# Shaping a nanobody against a phage ABA sandwich protein

A glutamate sits on a helix of the Bragavirus phage ABA sandwich domain-containing protein, just one turn from a pair of lysines. This cluster of opposite charges marks the site our nanobody addresses. All structures and outcomes here come from a prediction model, and real binding may differ.

Target sequence: MISAESVFELNKKVAKKLGLDVVCFRHNFEIRERGSWTIFNPCFNVSQAWDIMYKHNISINFEEGISPAAFKNLKHTAHNVFTFDLEASHENALIAAMLVFVGE

Starting nanobody: EVQLVESGGGLVQPGGSLRLSCTASGMIGIIGYAGWYRQAPGNQRELAATIYGDELIVYADSVKGRFTISRDKNTVYLQMNSLKPEDTAVYYCHLSIDDYYDYDYDYWGQGTQVTVSS

In silico complex, binder last:
């Protein structure tokens, strides 16, 4: 079971990397965008995560019996060889995706 | 004013171990994110390990199974086992500290040399 604090810390880094104008509430581990006052939580919000993944070349691989893995800049090269800049796995695929998004 | 004190680098033979430490002194707040990055001569700086909160950890593929990142309140560690010559680099600590008001503040260590050689 993932802690709300760890998710909060990851979501803060995601917001920072995106340059979002947010307010962070540590008492309940919540992040809000100032203009819309919308909760920012790409680790659990599919629409927010999808937009980030699409724009930043993040792939997710689902295999039976294995935790989802996310890949930053996955490229198929010649002869069925794949390269990538970073890989992370987590039972929550969106968390895996956000981990590789903030990773450098 | 926050100051980072890095320690634990040095010269070691292949197969050896080192433990890096990075302590934030003068800190008000909580370390929310910590990482170790490394840069070998002639290369770009690259991620070695990061931790978000207490449990979301990412390792570079080149160090998985050999390096372990950990932390307590104001100190971040990197246990480096089974060291190889290709691990030779300057290692930089990167901390993000939440001061309870606005945004996290990022701090970088000055770097500590790790040399793995016979």
């Amino acid at each position: 079971m993932i802690s709300a604090e760890s998710v909060f810390e990851l979501n803060k880094k995601v917001a920072k990397k995106l340059g979002l104008d947010v307010v962070c509430f540590r008492h309940n581990f919540e992040i809000r965008e100032r203009g819309s006052w919308t909760i920012f939580n790409p680790c659990f919000n599919v629409s927010q995560a999808w937009d980030i993944m699409y724009k930043h070349n993040i792939s997710i691989n689902f295999e039976e019996g294995i935790s989802p893995a996310a890949f930053k800049n996955l490229k198929h090269t010649a002869h069925n060889v794949f390269t990538f800049d970073l890989e992370a796995s987590h039972e929550n695929a969106l968390i895996a995706a956000m981990l590789v998004f903030v990773g450098e | 004013e926050v100051q980072l004190v890095e320690s634990g680098g040095g010269l070691v033979q292949p197969g050896g171990s080192l433990r890096l430490s990075c302590t934030a002194s003068g800190m008000i707040g909580i370390i929310g994110y910590a990482g170790w990055y490394r840069q070998a001569p002639g290369n770009q700086r690259e991620l070695a390990a990061t931790i978000y909160g207490d449990e979301l950890i990412v390792y570079a593929d080149s160090v998985k199974g050999r390096f372990t990142i950990s932390r307590d309140k104001n100190t971040v560690y990197l246990q480096m086992n089974s060291l190889k010559p290709e691990d030779t680099a300057v290692y930089y600590c990167h901390l993000s500290i939440d001061d309870y008001y606005d945004y996290d503040y990022d701090y970088w260590g000055q770097g500590t040399q790790v040399t793995v050689s016979s």

Numbering runs sequentially along each chain, with no antibody scheme. Substitutions are always in the binder, and each variant is built from and compared with the best design so far.

1. What do Y52I and G53N do in CDR2? The modelled interface improves. Y52 lay against target E9, L10, K13, L99 and V102, whereas the smaller isoleucine keeps only E9. But where glycine merely grazed the helix, N53 rests against target E5 and S6 and hydrogen-bonds to S6, a bond binder D54 gives up. An amide suits this polar spot and may offset the lost ring. Both substitutions carry forward.

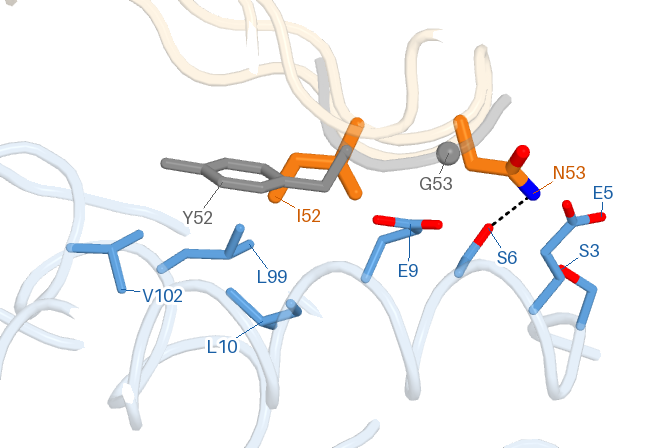
Y52I and G53N near target E5, S6, E9 and L10, with old side chains in gray, new ones in orange and target residues in blue. Only one of the repeated predictions is pictured each time, with dashes for its possible hydrogen bonds; the text follows the consensus of the predictions, so the two can differ.

2. How about G32S in CDR1 with Y101N in CDR3? Predicted binding is essentially unchanged. S32 settles against target E9, which glycine only brushed, but binder I52 loses that contact. Y101 has no steady partner at this stage, and asparagine hardly reaches target C24. Gains and losses seem to cancel, and neither substitution is kept.

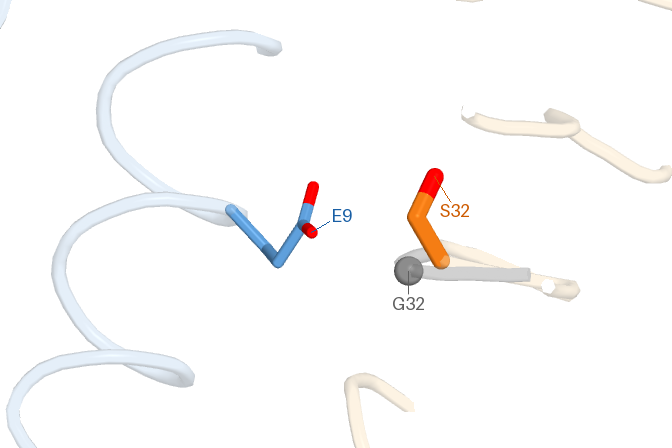
G32S beside target E9.

3. What happens with Y33R in CDR1 and D106S in CDR3? The predicted effect is strongly negative, and the model finds no reliable placement. Y33 lay against target K13, and D106 formed a salt bridge with target K16. Adding a positive charge and removing a negative one beside these lysines plausibly works against both contacts.

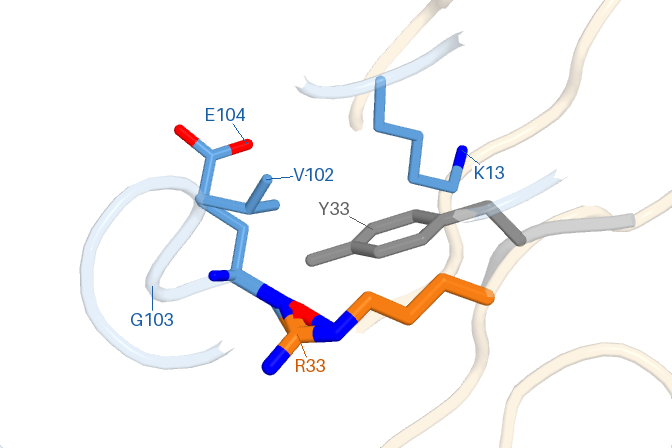
Y33R with target K13, V102, G103 and E104.

4. Do Y59R in CDR2 and D102H in CDR3 make a difference? The variant is expected to bind about as well as before. Arginine, like tyrosine, only skims target L86 and E87. H102 hydrogen-bonds to the backbone of target C24 and leans on F25, where aspartate hardly made contact. The new contacts bring no net gain, so the best design so far stands.

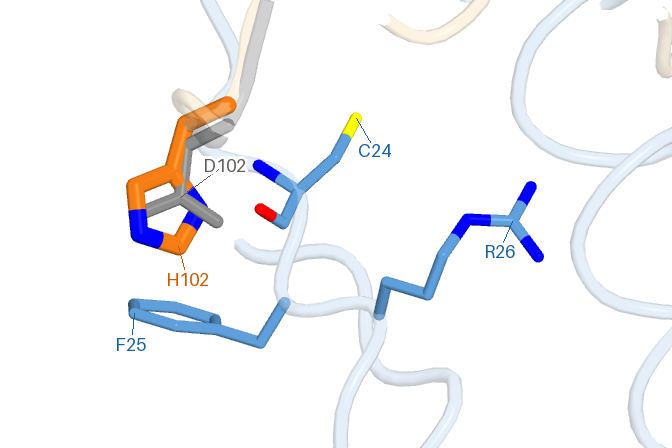
D102H next to target C24, F25 and R26.

5. What comes of N53D and L56N, both in CDR2? This variant is expected to be a much weaker binder, and its pose is uncertain. L56 filled a hydrophobic patch of target I2, L10, I95 and L99, a poor home for an amide. D53 would also bring a negative charge near target E5 and E9. Either could be responsible.

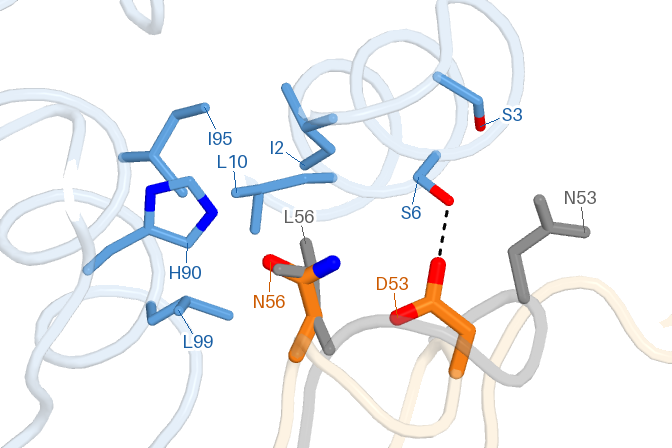
L56N and N53D with target I2, S6, L10, I95 and L99.

6. And E55G in CDR2 with D104L in CDR3? The modelled interface deteriorates sharply, leaving no dependable pose. E55 hydrogen-bonded to target S3 and S6, while D104 formed a salt bridge with target K12. Glycine and leucine can supply neither side-chain interaction, so two polar anchors presumably go at once.

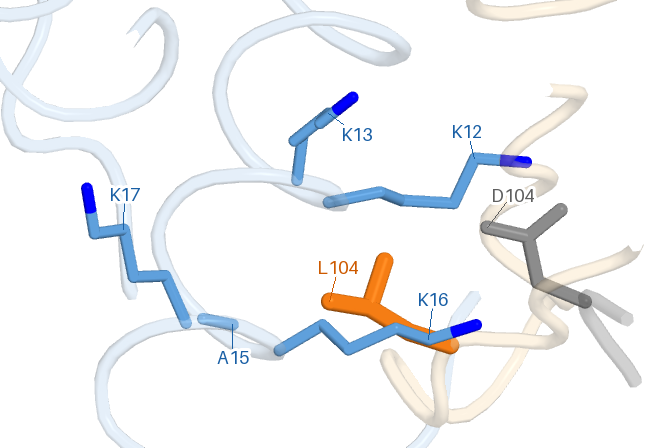
D104L, overlaid on the earlier design's pose, with target K12, K13 and K16.

7. Where do G32N in CDR1 and L56I in CDR2 lead? The nanobody is predicted to bind far more weakly, with no convincing docked position. Isoleucine is as greasy as leucine but branches nearer the backbone, which may spoil the fit against target I2, L10, I95 and L99. Alternatively, asparagine may crowd target E9 where glycine and serine fit.

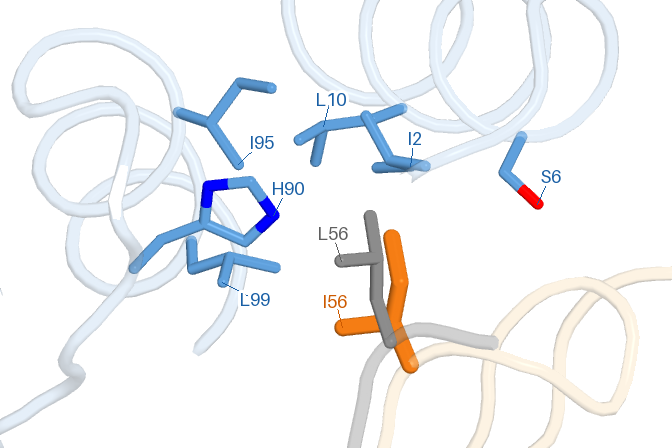
L56I among target I2, L10, I95 and L99.

8. What about Y33S in CDR1 and S96A in CDR3? The predicted effect is positive. S33 hydrogen-bonds to target K13, which tyrosine simply lay against, and A96 lightly touches that lysine where serine had no steady contact. Binder I52 now meets K13 too, and binder Y103 gains target A15 and K16. Removing the ring may let the loops settle closer. This pair joins the best design so far.

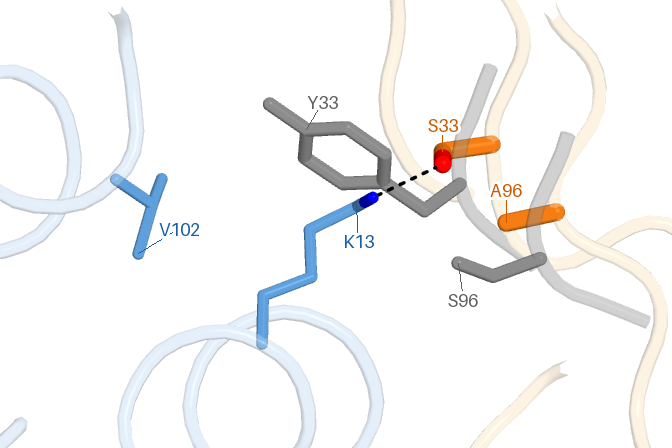
Y33S and S96A near target K13 and V102.

9. How does the design take V58T in CDR2 and Y103E in CDR3? Predicted binding falls steeply, and no pose can be trusted. V58 rested on target L86 and L99, where threonine would introduce a hydroxyl. Y103 covered target A15, K16 and V22 and hydrogen-bonded to the backbone of A15 and L20. Glutamate probably cannot replace that broad ring, even beside a lysine.

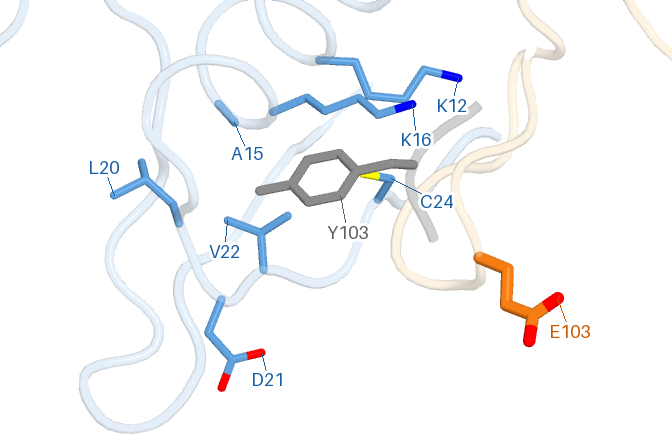
Y103E, superimposed on the earlier design's pose, with target A15, K16, L20 and V22.

10. What follows from E55Y in CDR2 and Y100F in CDR3? A much weaker binder is expected, and the model cannot place it with confidence. Y100 had no steady target contact, so suspicion falls on position 55. A bulky ring seems unlikely to reproduce glutamate's hydrogen bonds with target S3 and S6.

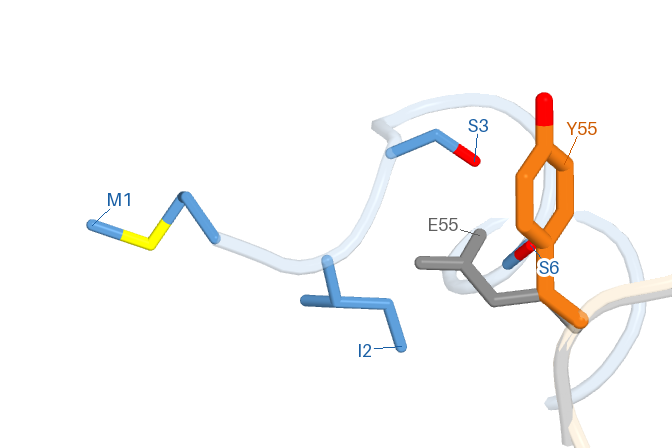
E55Y, laid over the earlier design's pose, with target M1, I2, S3 and S6.

11. What is the effect of S33A in CDR1 with Y101H in CDR3? It is predicted to be strongly negative, with the binding mode unresolved. Alanine lacks the hydroxyl that bonded to target K13. By now Y101 lies against target V23 and F25 and makes a backbone-to-backbone hydrogen bond with C24, an arrangement the smaller, more polar histidine may not support.

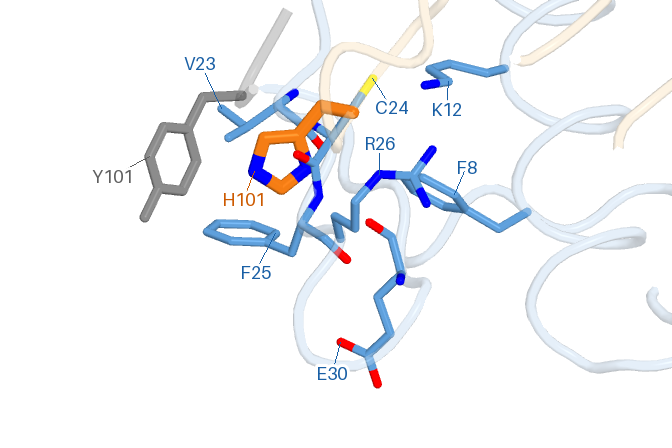
Y101H, overlaid on the earlier design's pose, with target V23, C24 and F25.

12. How do N53G in CDR2 and Y103D in CDR3 fare? The modelled interface deteriorates badly. Back at glycine, position 53 loses its hydrogen bond to target S6 and only grazes the helix. D103 holds none of tyrosine's contacts around target A15, K16 and V22, and binder D104 loses its backbone hydrogen bond to K16. Both loops appear to loosen.

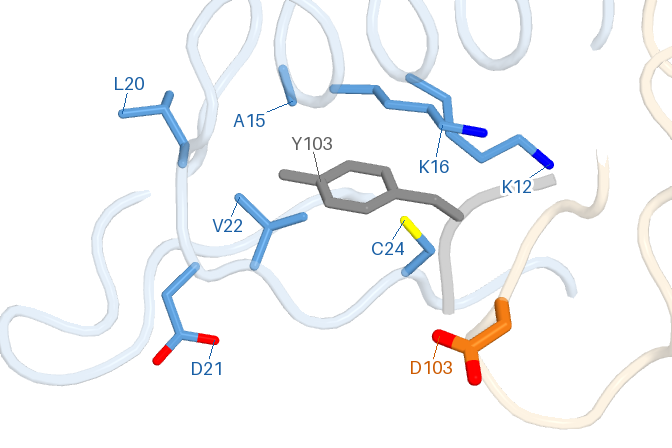
Y103D near target A15, K16, L20 and V22.

13. What changes with Y59W in CDR2 and Y101T in CDR3? The variant is predicted to bind more weakly. W59 stays as peripheral to target L86 and E87 as tyrosine was. T101 only brushes target C24, losing the backbone bond and the contacts with V23 and F25. That loss is the likelier cause.

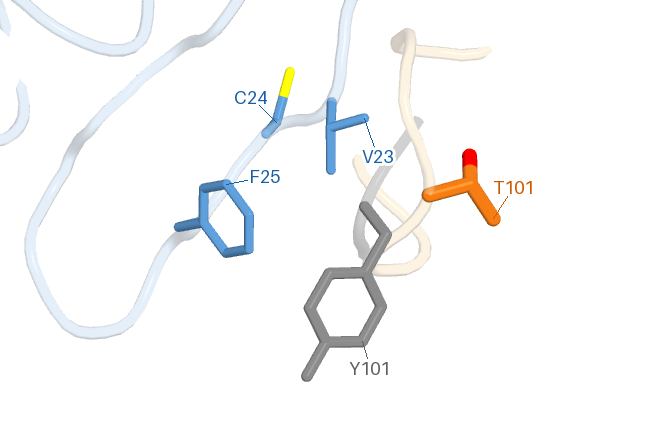
Y101T alongside target V23, C24 and F25.

14. What do I30N in CDR1 and V58Y in CDR2 bring? Their predicted effect is heavily negative. N30 hardly reaches target R26, which isoleucine leaned on. Y58 meets target A88 and G103 instead of L86 and L99, while binder L47 loses L86 and binder L56 loses L99. The ring looks too large for valine's place and may disturb its hydrophobic neighbours.

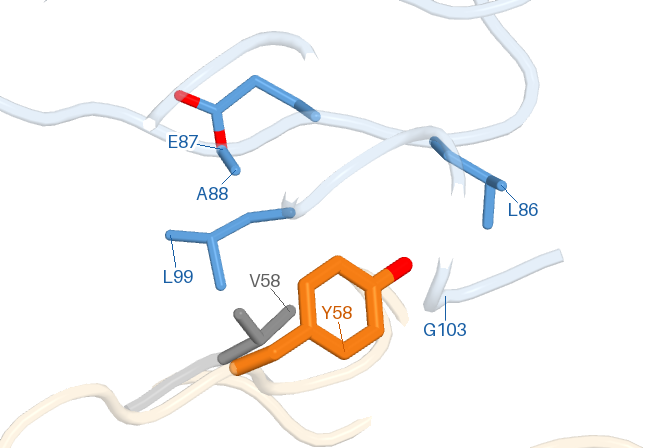
V58Y with target L86, A88, L99 and G103.

15. How about I30T in CDR1 with Y100D in CDR3? This variant is expected to be a stronger binder. T30 only skims target E5 and R26, giving up isoleucine's firmer contact with R26, and neither residue at 100 has a steady partner. The contacts do not explain the gain. Both substitutions carry forward.

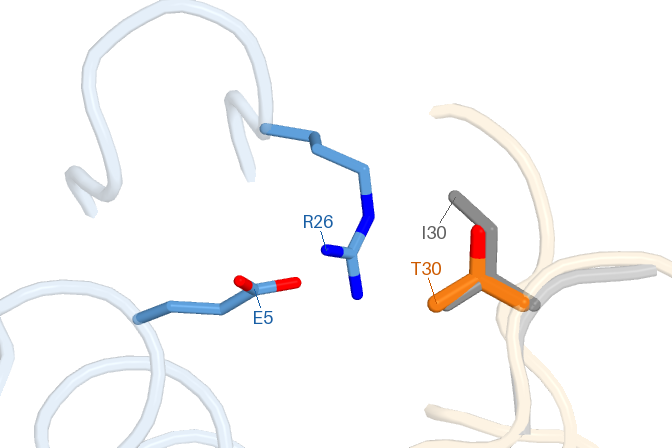
I30T near target E5 and R26.

16. What results from I52P in CDR2 and Y103F in CDR3? Predicted binding is far weaker, without a credible pose. I52 lay against target E9 and K13, and proline could distort its loop. Phenylalanine keeps the ring at 103 but lacks the hydroxyl that probably bonds to the backbone of target L20. The two effects cannot be separated.

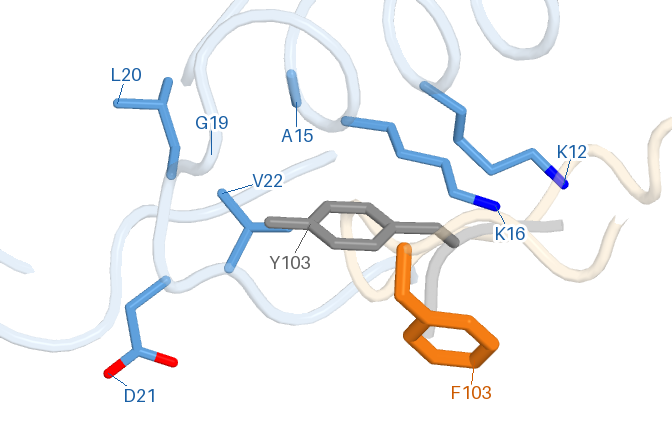
Y103F, superimposed on the earlier design's pose, with target A15, K16, L20 and V22.

17. And S33K in CDR1 with Y101I in CDR3? The modelled interface deteriorates greatly. K33 bonds to the backbone of target V102, but it trades serine's hydrogen bond to target K13 for a contact between like charges. I101 retains no steady hold on target V23, C24 or F25. A new salt bridge from binder D104 to K13 does not make up the difference.

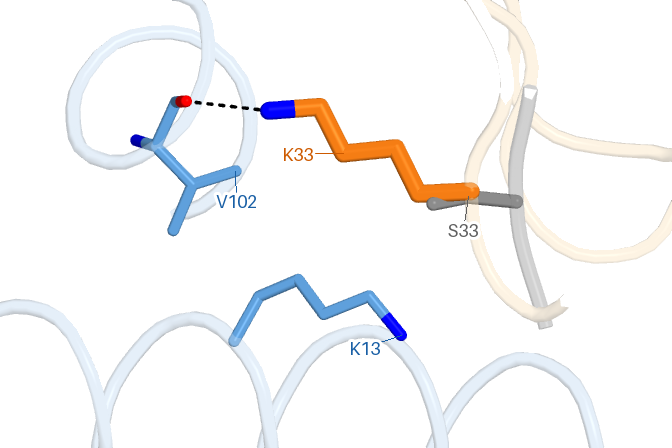
S33K beside target K13 and V102.

18. What happens with T30S in CDR1 and Y101A in CDR3? A weaker binder is expected. S30 loses threonine's faint touch on target E5 and R26, and A101 lets go of target V23, C24 and F25. The backbone bond goes too, although alanine could in principle make it, suggesting that the ring holds this loop in position.

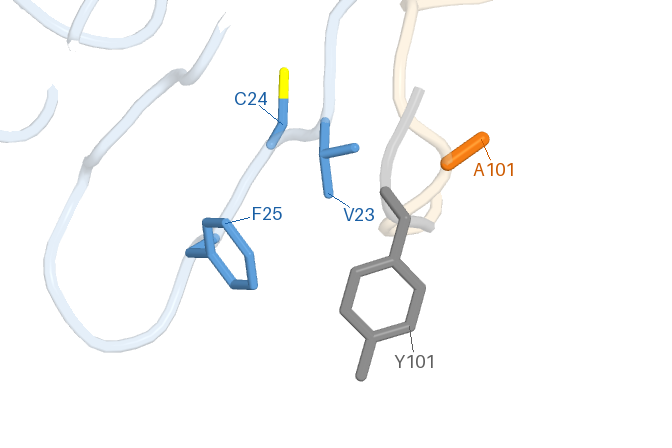
Y101A with target V23, C24 and F25.

19. What do G32E in CDR1 and Y59G in CDR2 do? The variant is predicted to bind much more weakly. Unlike glycine, E32 presses a negative charge against target E9, while G59 remains marginal to target L86 and E87. The pose shifts, and binder L47 loses target L86. Repulsion is a plausible cause, though glycine may also loosen CDR2.

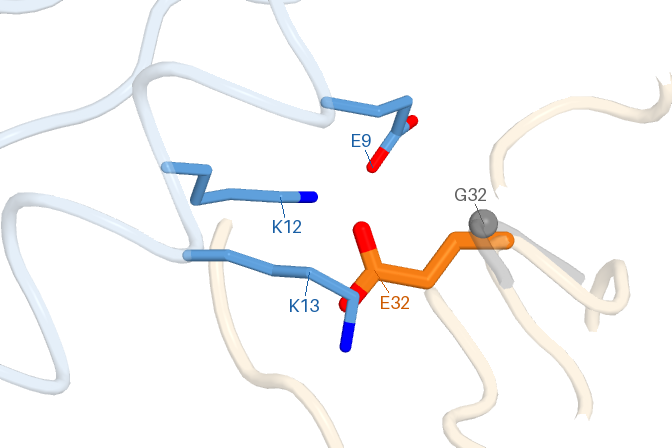
G32E with target E9, K12 and K13.

The best design overall is variant 15, carrying I30T, Y33S, Y52I, G53N, S96A and Y100D. It has a confidently modelled interface and is predicted to bind much more tightly than the starting nanobody.

Final nanobody: EVQLVESGGGLVQPGGSLRLSCTASGMIGTIGSAGWYRQAPGNQRELAATIINDELIVYADSVKGRFTISRDKNTVYLQMNSLKPEDTAVYYCHLAIDDDYDYDYDYWGQGTQVTVSS

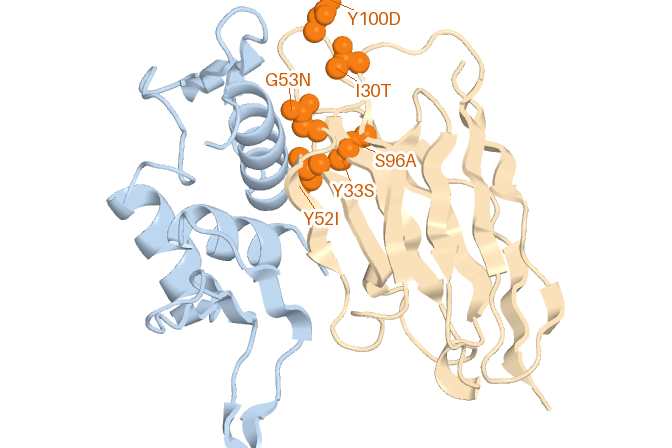
The final complex, with the target in pale blue, the binder in pale orange and side chains that differ from the start as orange spheres.

So what does this target want? Because substitutions came in pairs, individual preferences remain inferences. In CDR2, the predictions favor leucine at binder position 56 and valine at 58, covering target I2, L10, L86, I95 and L99. Beside them, they favor isoleucine at 52 against target E9 and K13, and hydrogen bonding from binder N53 and E55 to target S6 and S3.

Along the charged helix, the predictions favor a small hydroxyl at binder position 33 for target K13, and aspartates at 98, 104 and 106 for target R26, K12 and K16. They also favor two CDR3 tyrosines: Y101 along the target strand from V23 to F25, and Y103 across target A15, K16 and V22.

The modelled results argue against positive charge at binder position 33, anything larger than serine at 32, and polar or reshaped side chains at 56 and 58. Once the two tyrosines are seated, even conservative replacements look risky.